The starting design is an antibody Fv against a NUDIX domain-containing protein from Bacillaceae. Its light chain lies along a target strand, while its heavy loops gather around the C-terminal helix and a nearby loop. All structures and outcomes here come from computation, and none has been measured.

Target: MYPRAKSLGLVIHKDLLLLEQYKGKHSNGEGNFYRPLGGTIEFGERSDWTVNREFKEELGTEVIIQRYLTCLENIFKINGDVGHEIFQIYLVDLKEEWMYDKPYLEVKEGTRFYKAHWVPIRKVLDGNEFIYPEGLTQIIKNYVLF

Starting design: VH: QVQLQESGPGLVKPSETLSLTCTVSGFSSILRRDHWVRQAPGKGLEWLGVISPSGRTLYNTPFTSRLTISVDTSKNQFSLKLSSVTAADTAVYYCARLDNPNKLHWGQGTLVTVSS VL: EIVLTQSPDFQSVTPKEKVTITCRASQSVFQSLHWYQQKPDQSPKLLIKHASILESGIPSRFSGSGSGTDFTLTINSLEAEDAATYYCQQQYDPKLTFGQGTKLEIK

In silico complex, binder last:
Amino acid sequence: MYPRAKSLGLVIHKDLLLLEQYKGKHSNGEGNFYRPLGGTIEFGERSDWTVNREFKEELGTEVIIQRYLTCLENIFKINGDVGHEIFQIYLVDLKEEWMYDKPYLEVKEGTRFYKAHWVPIRKVLDGNEFIYPEGLTQIIKNYVLF
Amino acid sequence: QVQLQESGPGLVKPSETLSLTCTVSGFSSILRRDHWVRQAPGKGLEWLGVISPSGRTLYNTPFTSRLTISVDTSKNQFSLKLSSVTAADTAVYYCARLDNPNKLHWGQGTLVTVSS
Amino acid sequence: EIVLTQSPDFQSVTPKEKVTITCRASQSVFQSLHWYQQKPDQSPKLLIKHASILESGIPSRFSGSGSGTDFTLTINSLEAEDAATYYCQQQYDPKLTFGQGTKLEIK
Repeated sequence: MYPRAKSLGLVIHKDLLLLEQYKGKHSNGEGNFYRPLGGTIEFGERSDWTVNREFKEELGTEVIIQRYLTCLENIFKINGDVGHEIFQIYLVDLKEEWMYDKPYLEVKEGTRFYKAHWVPIRKVLDGNEFIYPEGLTQIIKNYVLF
Repeated sequence: QVQLQESGPGLVKPSETLSLTCTVSGFSSILRRDHWVRQAPGKGLEWLGVISPSGRTLYNTPFTSRLTISVDTSKNQFSLKLSSVTAADTAVYYCARLDNPNKLHWGQGTLVTVSS
Repeated sequence: EIVLTQSPDFQSVTPKEKVTITCRASQSVFQSLHWYQQKPDQSPKLLIKHASILESGIPSRFSGSGSGTDFTLTINSLEAEDAATYYCQQQYDPKLTFGQGTKLEIK
């Protein structure tokens, strides 16, 4: 049993975050919660390559890496099972600029489809919308605060 | 469309304080970064400093003791004060806004001459 | 501080020739490097954003390449109006830095 290594791309546009929406139970309650796009770092793959590959697979766009933000480590329990994830977090832009004009984007993960929404960053910072992984809100606060 | 305009005196006496204001129109992101850049005649671009919406600043090292950048969020303005000026501070001063995180928008620049 | 070093500092060029300007960063800036053109008495004008993306309204004779530490601006067929000073600029770091500039003149 090993930690899962992942890479996430944080996309920000006009004070909106591009986040994949989920509904259900989560660490802070029940209802809507959100996560940046990205995925598992494959063996032999650099984490910045991972974020570009995942965006291409899931949204159909390459990304431009603006900045490496940090590494997050989360150890958590769900239904008695321990989860352990290590995340490389990047600030990225979408290479396909027309995607910024859409009210949402379709996300393909395997055979499933999800929606990525433009979520106001203020709602995330104020605790009115929940984002994961845990610790990501503080990373955004540190970046916003400078 | 973001537009920036520098304003302030074009002539400043040696040892006095150079003071400029940048007025911004258009979208104002909470992730914005507001910069001052200058260019002495015939020289390259010299970054002076940056201020965040919360008022936190970073200054180029040579200017740390003389430079103050401030922001007035209600007026969508940010300002530059450079104290104890000499002829070496004669330059075109540009304000610029990094509109998160995609593009640095420039003002047209204003010449400030330091002369007796 | 991220230092950007351009080469050459100056170049005198015949119209229609290919011009290459390089920019080297002292540490990786990923793709957060931009190219500006500046003509006398004008503010800098963005040409290339994110190392390789042509800004809207810029002629296709301009192109950019590179990532990490090594970047190139290319003008494929120089025109007289391209006489200007060119700067690279990084915004990976909150402290922005510029290359020292490359001045192009027409022979």

Numbering runs sequentially along each chain. Binder residues are marked heavy or light, and unmarked ones belong to the target.

Light CDR1 follows the strand around Ile64 and Ile65, heavy CDR1 reaches Lys14, Asp15 and Ile121, and heavy CDR2 cradles the terminal Phe146. Each mutant is built on the best design so far, the incumbent, and compared with it.

## Mutant 1: heavy Asn100Leu

Heavy Asn100, in CDR3, only grazes Ile12. With leucine there, the modelled interaction gets stronger, and this mutant becomes the incumbent.

The leucine rests against Tyr143, probably suiting that aromatic surface better than a polar amide. Nearby, heavy Pro101 gains contact with Ile12, and the backbone of light Tyr92 forms a hydrogen bond to Arg67.

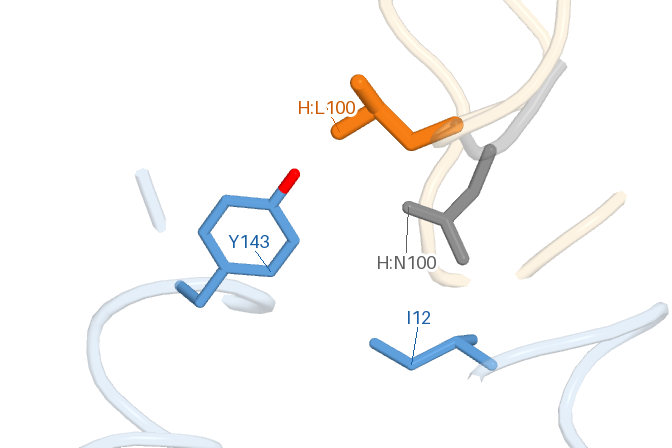
Heavy Asn100Leu is shown with the old side chain in gray, the new one in orange, and target Ile12 and Tyr143 in blue. Only one of the repeated predictions is pictured each time, with dashes for its possible hydrogen bonds; the description keeps to bonds found in a majority of the models.

## Mutant 2: light Gln31Tyr

Light Gln31, in CDR1, lies against Ile64 and hydrogen-bonds to the Ile65 backbone through both its side chain and its own backbone. Tyrosine is strongly disfavored by the calculation.

The ring contacts Ile64 and Ile65, and the backbones stay paired, but the side-chain bond disappears. Extra packing apparently cannot replace it.

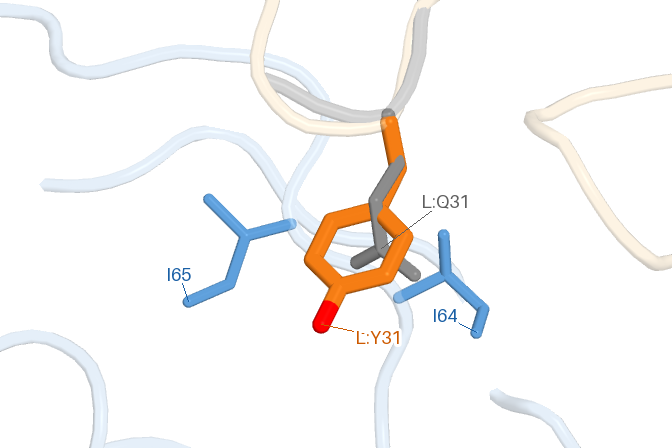
Light Gln31Tyr is shown beside target Ile64 and Ile65.

## Mutant 3: light Gln31Phe

Phenylalanine now replaces the same glutamine beside Ile64 and Ile65. The modelled interaction gets weaker, though less severely than with tyrosine.

The contacts match tyrosine's, again suggesting that the amide's hydrogen bond matters. They do not explain the gap between the two rings.

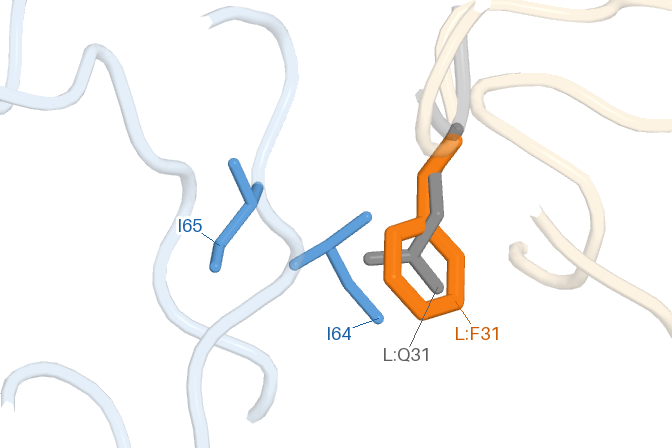
Light Gln31Phe appears with target Ile64 and Ile65.

## Mutant 4: light Ser32Arg

Light Ser32, next along CDR1, hydrogen-bonds to the Gln66 backbone. The calculation heavily disfavors arginine here.

No reliable binding arrangement emerges, so the new contacts are unknown. A long, charged side chain may simply not fit where serine approaches the strand so closely.

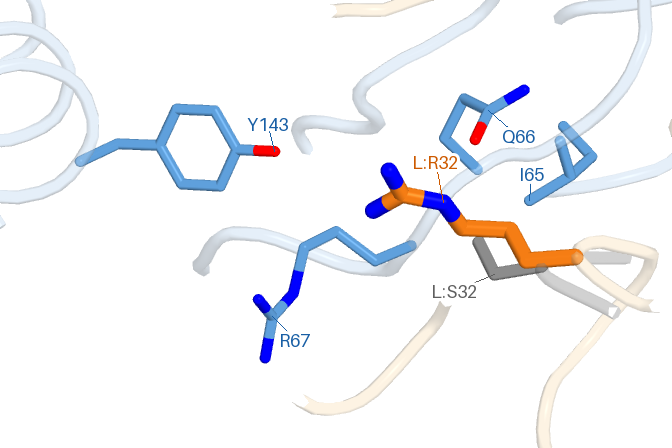
Light Ser32Arg is drawn with target Ile65, Gln66, Arg67 and Tyr143.

## Mutant 5: light Phe30Pro

In the incumbent, light Phe30 in CDR1 spreads across Ile65, Gln66, Arg67 and Tyr68. Proline makes the modelled interaction much weaker.

It only brushes Ile65 through Arg67. Losing the broad aromatic face is the likely cost, and proline may also constrain the loop awkwardly.

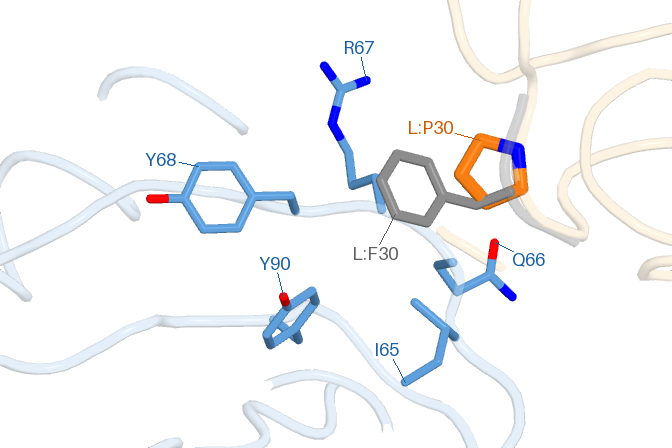
Light Phe30Pro is shown against target Ile65 through Tyr68, plus Tyr90.

## Mutant 6: light Phe30Asp

This edit exchanges the same strand-covering ring for a small acid. The mutant is disfavored by the calculation, although less than the proline version.

Aspartate contacts Arg67 and hydrogen-bonds to the Tyr68 backbone, which seems to repay only part of the lost packing.

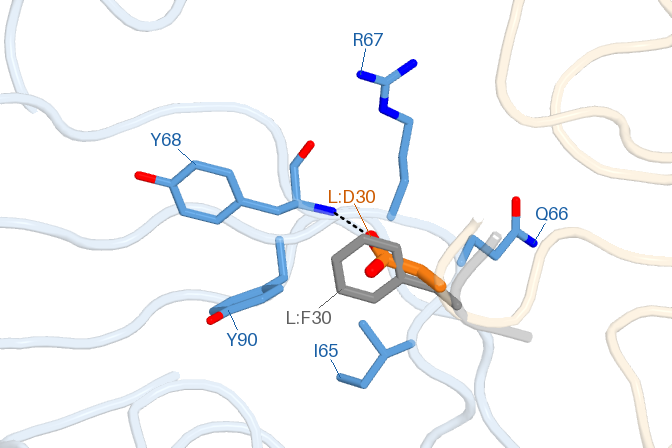
Light Phe30Asp appears beside target Ile65 through Tyr68, plus Tyr90.

## Mutant 7: heavy Phe27Glu

Heavy Phe27, in CDR1, leans on Lys14 and Asp15. With glutamate, the modelled interaction is essentially unchanged, and the incumbent stays.

Glutamate finds no lasting partner, despite the nearby lysine, while light Ile53 picks up Lys95. The ring's contact with this charged loop probably contributes little.

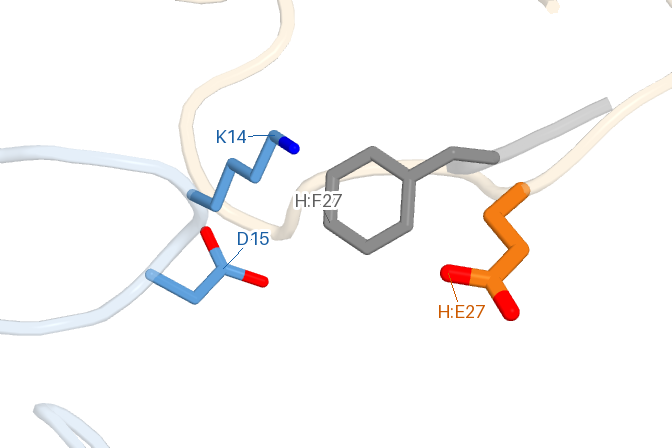
Heavy Phe27Glu is shown with target Lys14 and Asp15.

## Mutant 8: heavy Ser29Lys and light Lys49Asn

Heavy Ser29 in CDR1 hydrogen-bonds to Asp15, and light Lys49 in the framework forms a salt bridge with Glu97. Changing them to lysine and asparagine, respectively, weakens the modelled interaction.

Neither replacement holds a contact with the target. The lost polar links probably outweigh new packing elsewhere, on Leu145 and Tyr90, but the cost cannot be divided between the edits.

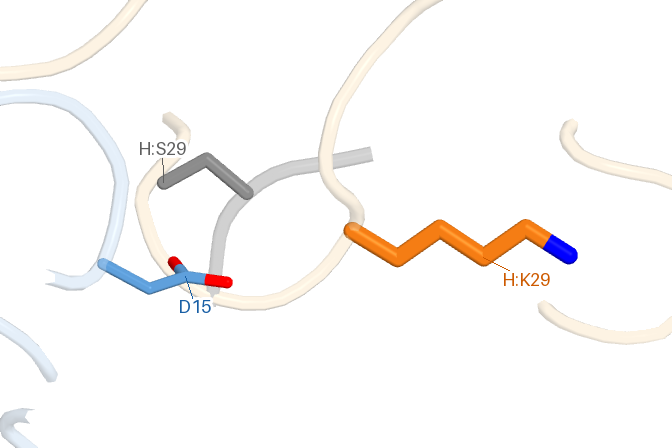
Heavy Ser29Lys is drawn beside target Asp15.

## Mutant 9: light Tyr92Phe

Light Tyr92, in CDR3, sits against Arg67 and also bonds to it through its backbone. Removing the hydroxyl leaves the modelled interaction far weaker.

Phenylalanine keeps both contacts, although light Phe30 loses touch with Tyr68. The contacts do not really explain so large a drop.

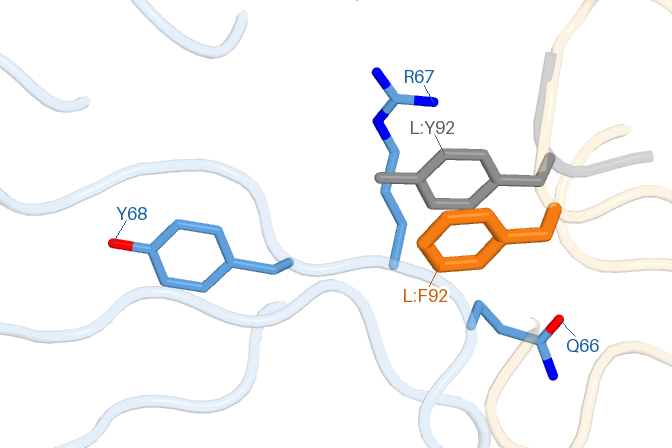
Light Tyr92Phe appears with target Gln66, Arg67 and Tyr68.

## Mutant 10: heavy Pro101Asn and light Phe30Tyr

Heavy Pro101, in CDR3, touches Ile12 and Gln66, with a backbone hydrogen bond to the latter. Light Phe30 covers Ile65 through Tyr68. The combination of asparagine and tyrosine is strongly disfavored by the calculation.

Asparagine bonds to His13 instead, and tyrosine contacts Ile65, Tyr68 and Tyr90. Heavy Leu100 leaves Tyr143 for Lys14, suggesting that heavy CDR3 shifts, though either edit could be responsible for the loss.

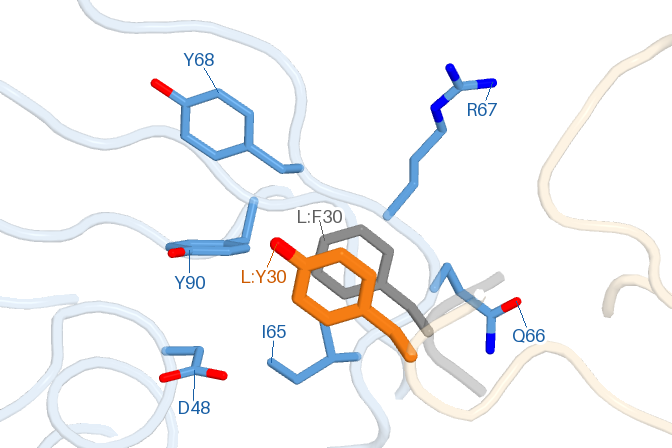
Light Phe30Tyr is shown with target Asp48, Ile65 through Tyr68, and Tyr90.

## Mutant 11: heavy Pro101Ile

Here the proline against Ile12 and Gln66 changes alone, to isoleucine. The modelled interaction gets much weaker.

Isoleucine merely skims His13. Since even a hydrophobic replacement loses the original contacts, proline's compact ring and restricted backbone probably help seat the loop.

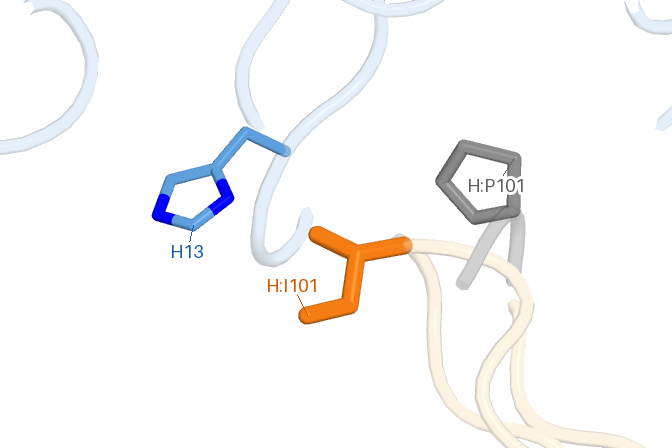
Heavy Pro101Ile is drawn near target His13, with the old binder overlaid on the new pose.

## Mutant 12: heavy Leu31Tyr

Heavy Leu31, in CDR1, meets a hydrophobic patch of Ile12, Ile121 and Val144. Tyrosine is favored by the calculation and joins heavy Leu100 in the incumbent.

It keeps Ile121 and Val144, gives up Ile12, and reaches Asp15 and Leu145. A larger ring with a polar tip plausibly suits this greasy patch and its charged rim. Heavy Ser29 switches its hydrogen bond from Asp15 to the Lys14 backbone, and heavy Ser54 bonds to the Phe146 backbone as heavy Val50 loses that residue.

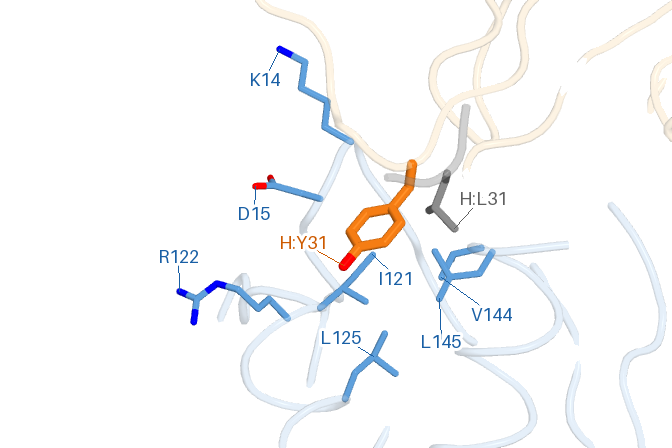
Heavy Leu31Tyr appears among target residues including Asp15, Ile121, Val144 and Leu145.

## Mutant 13: heavy Asn102Ser and light Gln91Arg

Neither heavy Asn102 nor light Gln91, each in its chain's CDR3, consistently touches the target. With serine and arginine in their places, the modelled interaction gets stronger, and both edits carry forward.

The serine hydrogen-bonds to Asp93, while the arginine has no stable target partner. That bond is a plausible explanation, but an indirect contribution from arginine cannot be excluded.

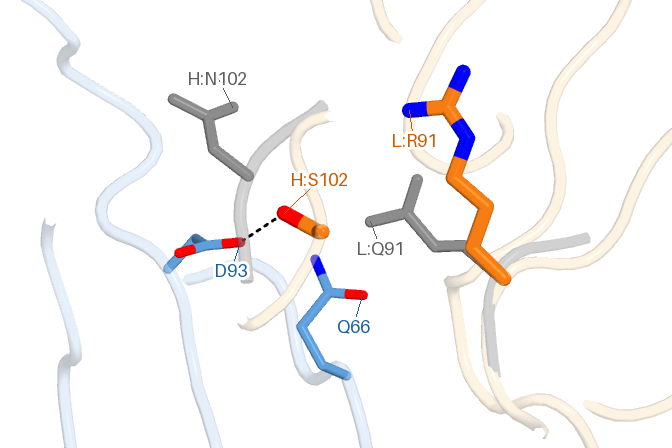
Heavy Asn102Ser and light Gln91Arg are shown with target Gln66 and Asp93.

## Mutant 14: light Gln31Ile

Light Gln31 still contacts Ile64 and bonds to the Ile65 backbone. Substituting isoleucine sharply weakens the modelled interaction.

It touches both target isoleucines but loses even the backbone pairing, and heavy Ser102 lets go of Asp93. As with the aromatics, hydrophobic contact seems a poor trade for hydrogen bonding to this strand.

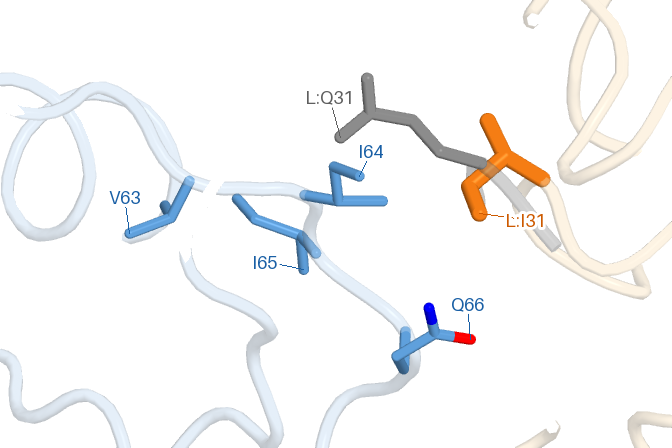
Light Gln31Ile is drawn along target Val63 through Gln66.

## Mutant 15: heavy Ser52Ile

Heavy Ser52, in CDR2, nestles against Phe146. Isoleucine is heavily disfavored by the calculation.

It touches both Leu145 and Phe146, but heavy Ser29 loses Lys14 and light Phe30 trades Arg67 for Asp48. The added bulk may nudge the whole Fv out of position.

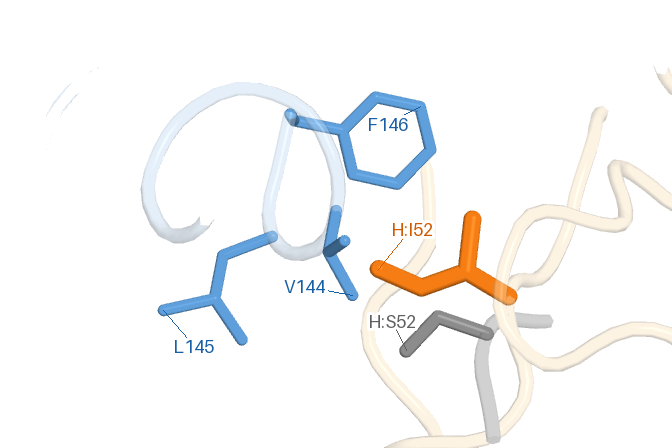
Heavy Ser52Ile appears beside target Val144, Leu145 and Phe146.

## What the predictions favor

The best design is mutant 13, carrying heavy Leu31Tyr, heavy Asn100Leu, heavy Asn102Ser and light Gln91Arg. Its modelled interaction is much stronger than the starting design's, and its interface is predicted with confidence.

Final design: VH: QVQLQESGPGLVKPSETLSLTCTVSGFSSIYRRDHWVRQAPGKGLEWLGVISPSGRTLYNTPFTSRLTISVDTSKNQFSLKLSSVTAADTAVYYCARLDLPSKLHWGQGTLVTVSS VL: EIVLTQSPDFQSVTPKEKVTITCRASQSVFQSLHWYQQKPDQSPKLLIKHASILESGIPSRFSGSGSGTDFTLTINSLEAEDAATYYCQQRYDPKLTFGQGTKLEIK

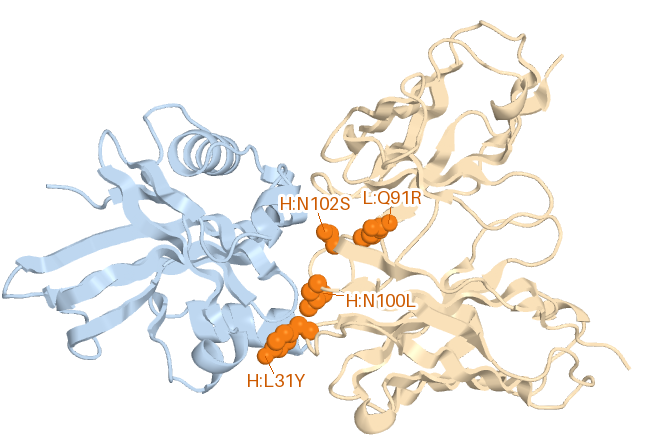
The final complex shows the target in pale blue and the binder in pale orange, with changed side chains as orange spheres.

Around the target's C-terminal helix, the predictions favor hydrophobic coverage from heavy Tyr31 and heavy Leu100, with heavy Pro101 against Ile12. Heavy Arg33, heavy Arg56 and heavy Leu58 also surround Phe146, though these positions are untested. Heavy Ser102, bonded to Asp93, is favored in combination with light Arg91.

Along the Ile64 to Tyr68 strand, they favor an aromatic face at light 30, glutamine's amide at light 31, a small hydrogen-bonding residue at light 32 and tyrosine at light 92. They argue against trading strand hydrogen bonds for hydrophobic bulk, crowding light Ser32 or heavy Ser52, replacing heavy Pro101, or removing the polar links of heavy Ser29 and light Lys49 together.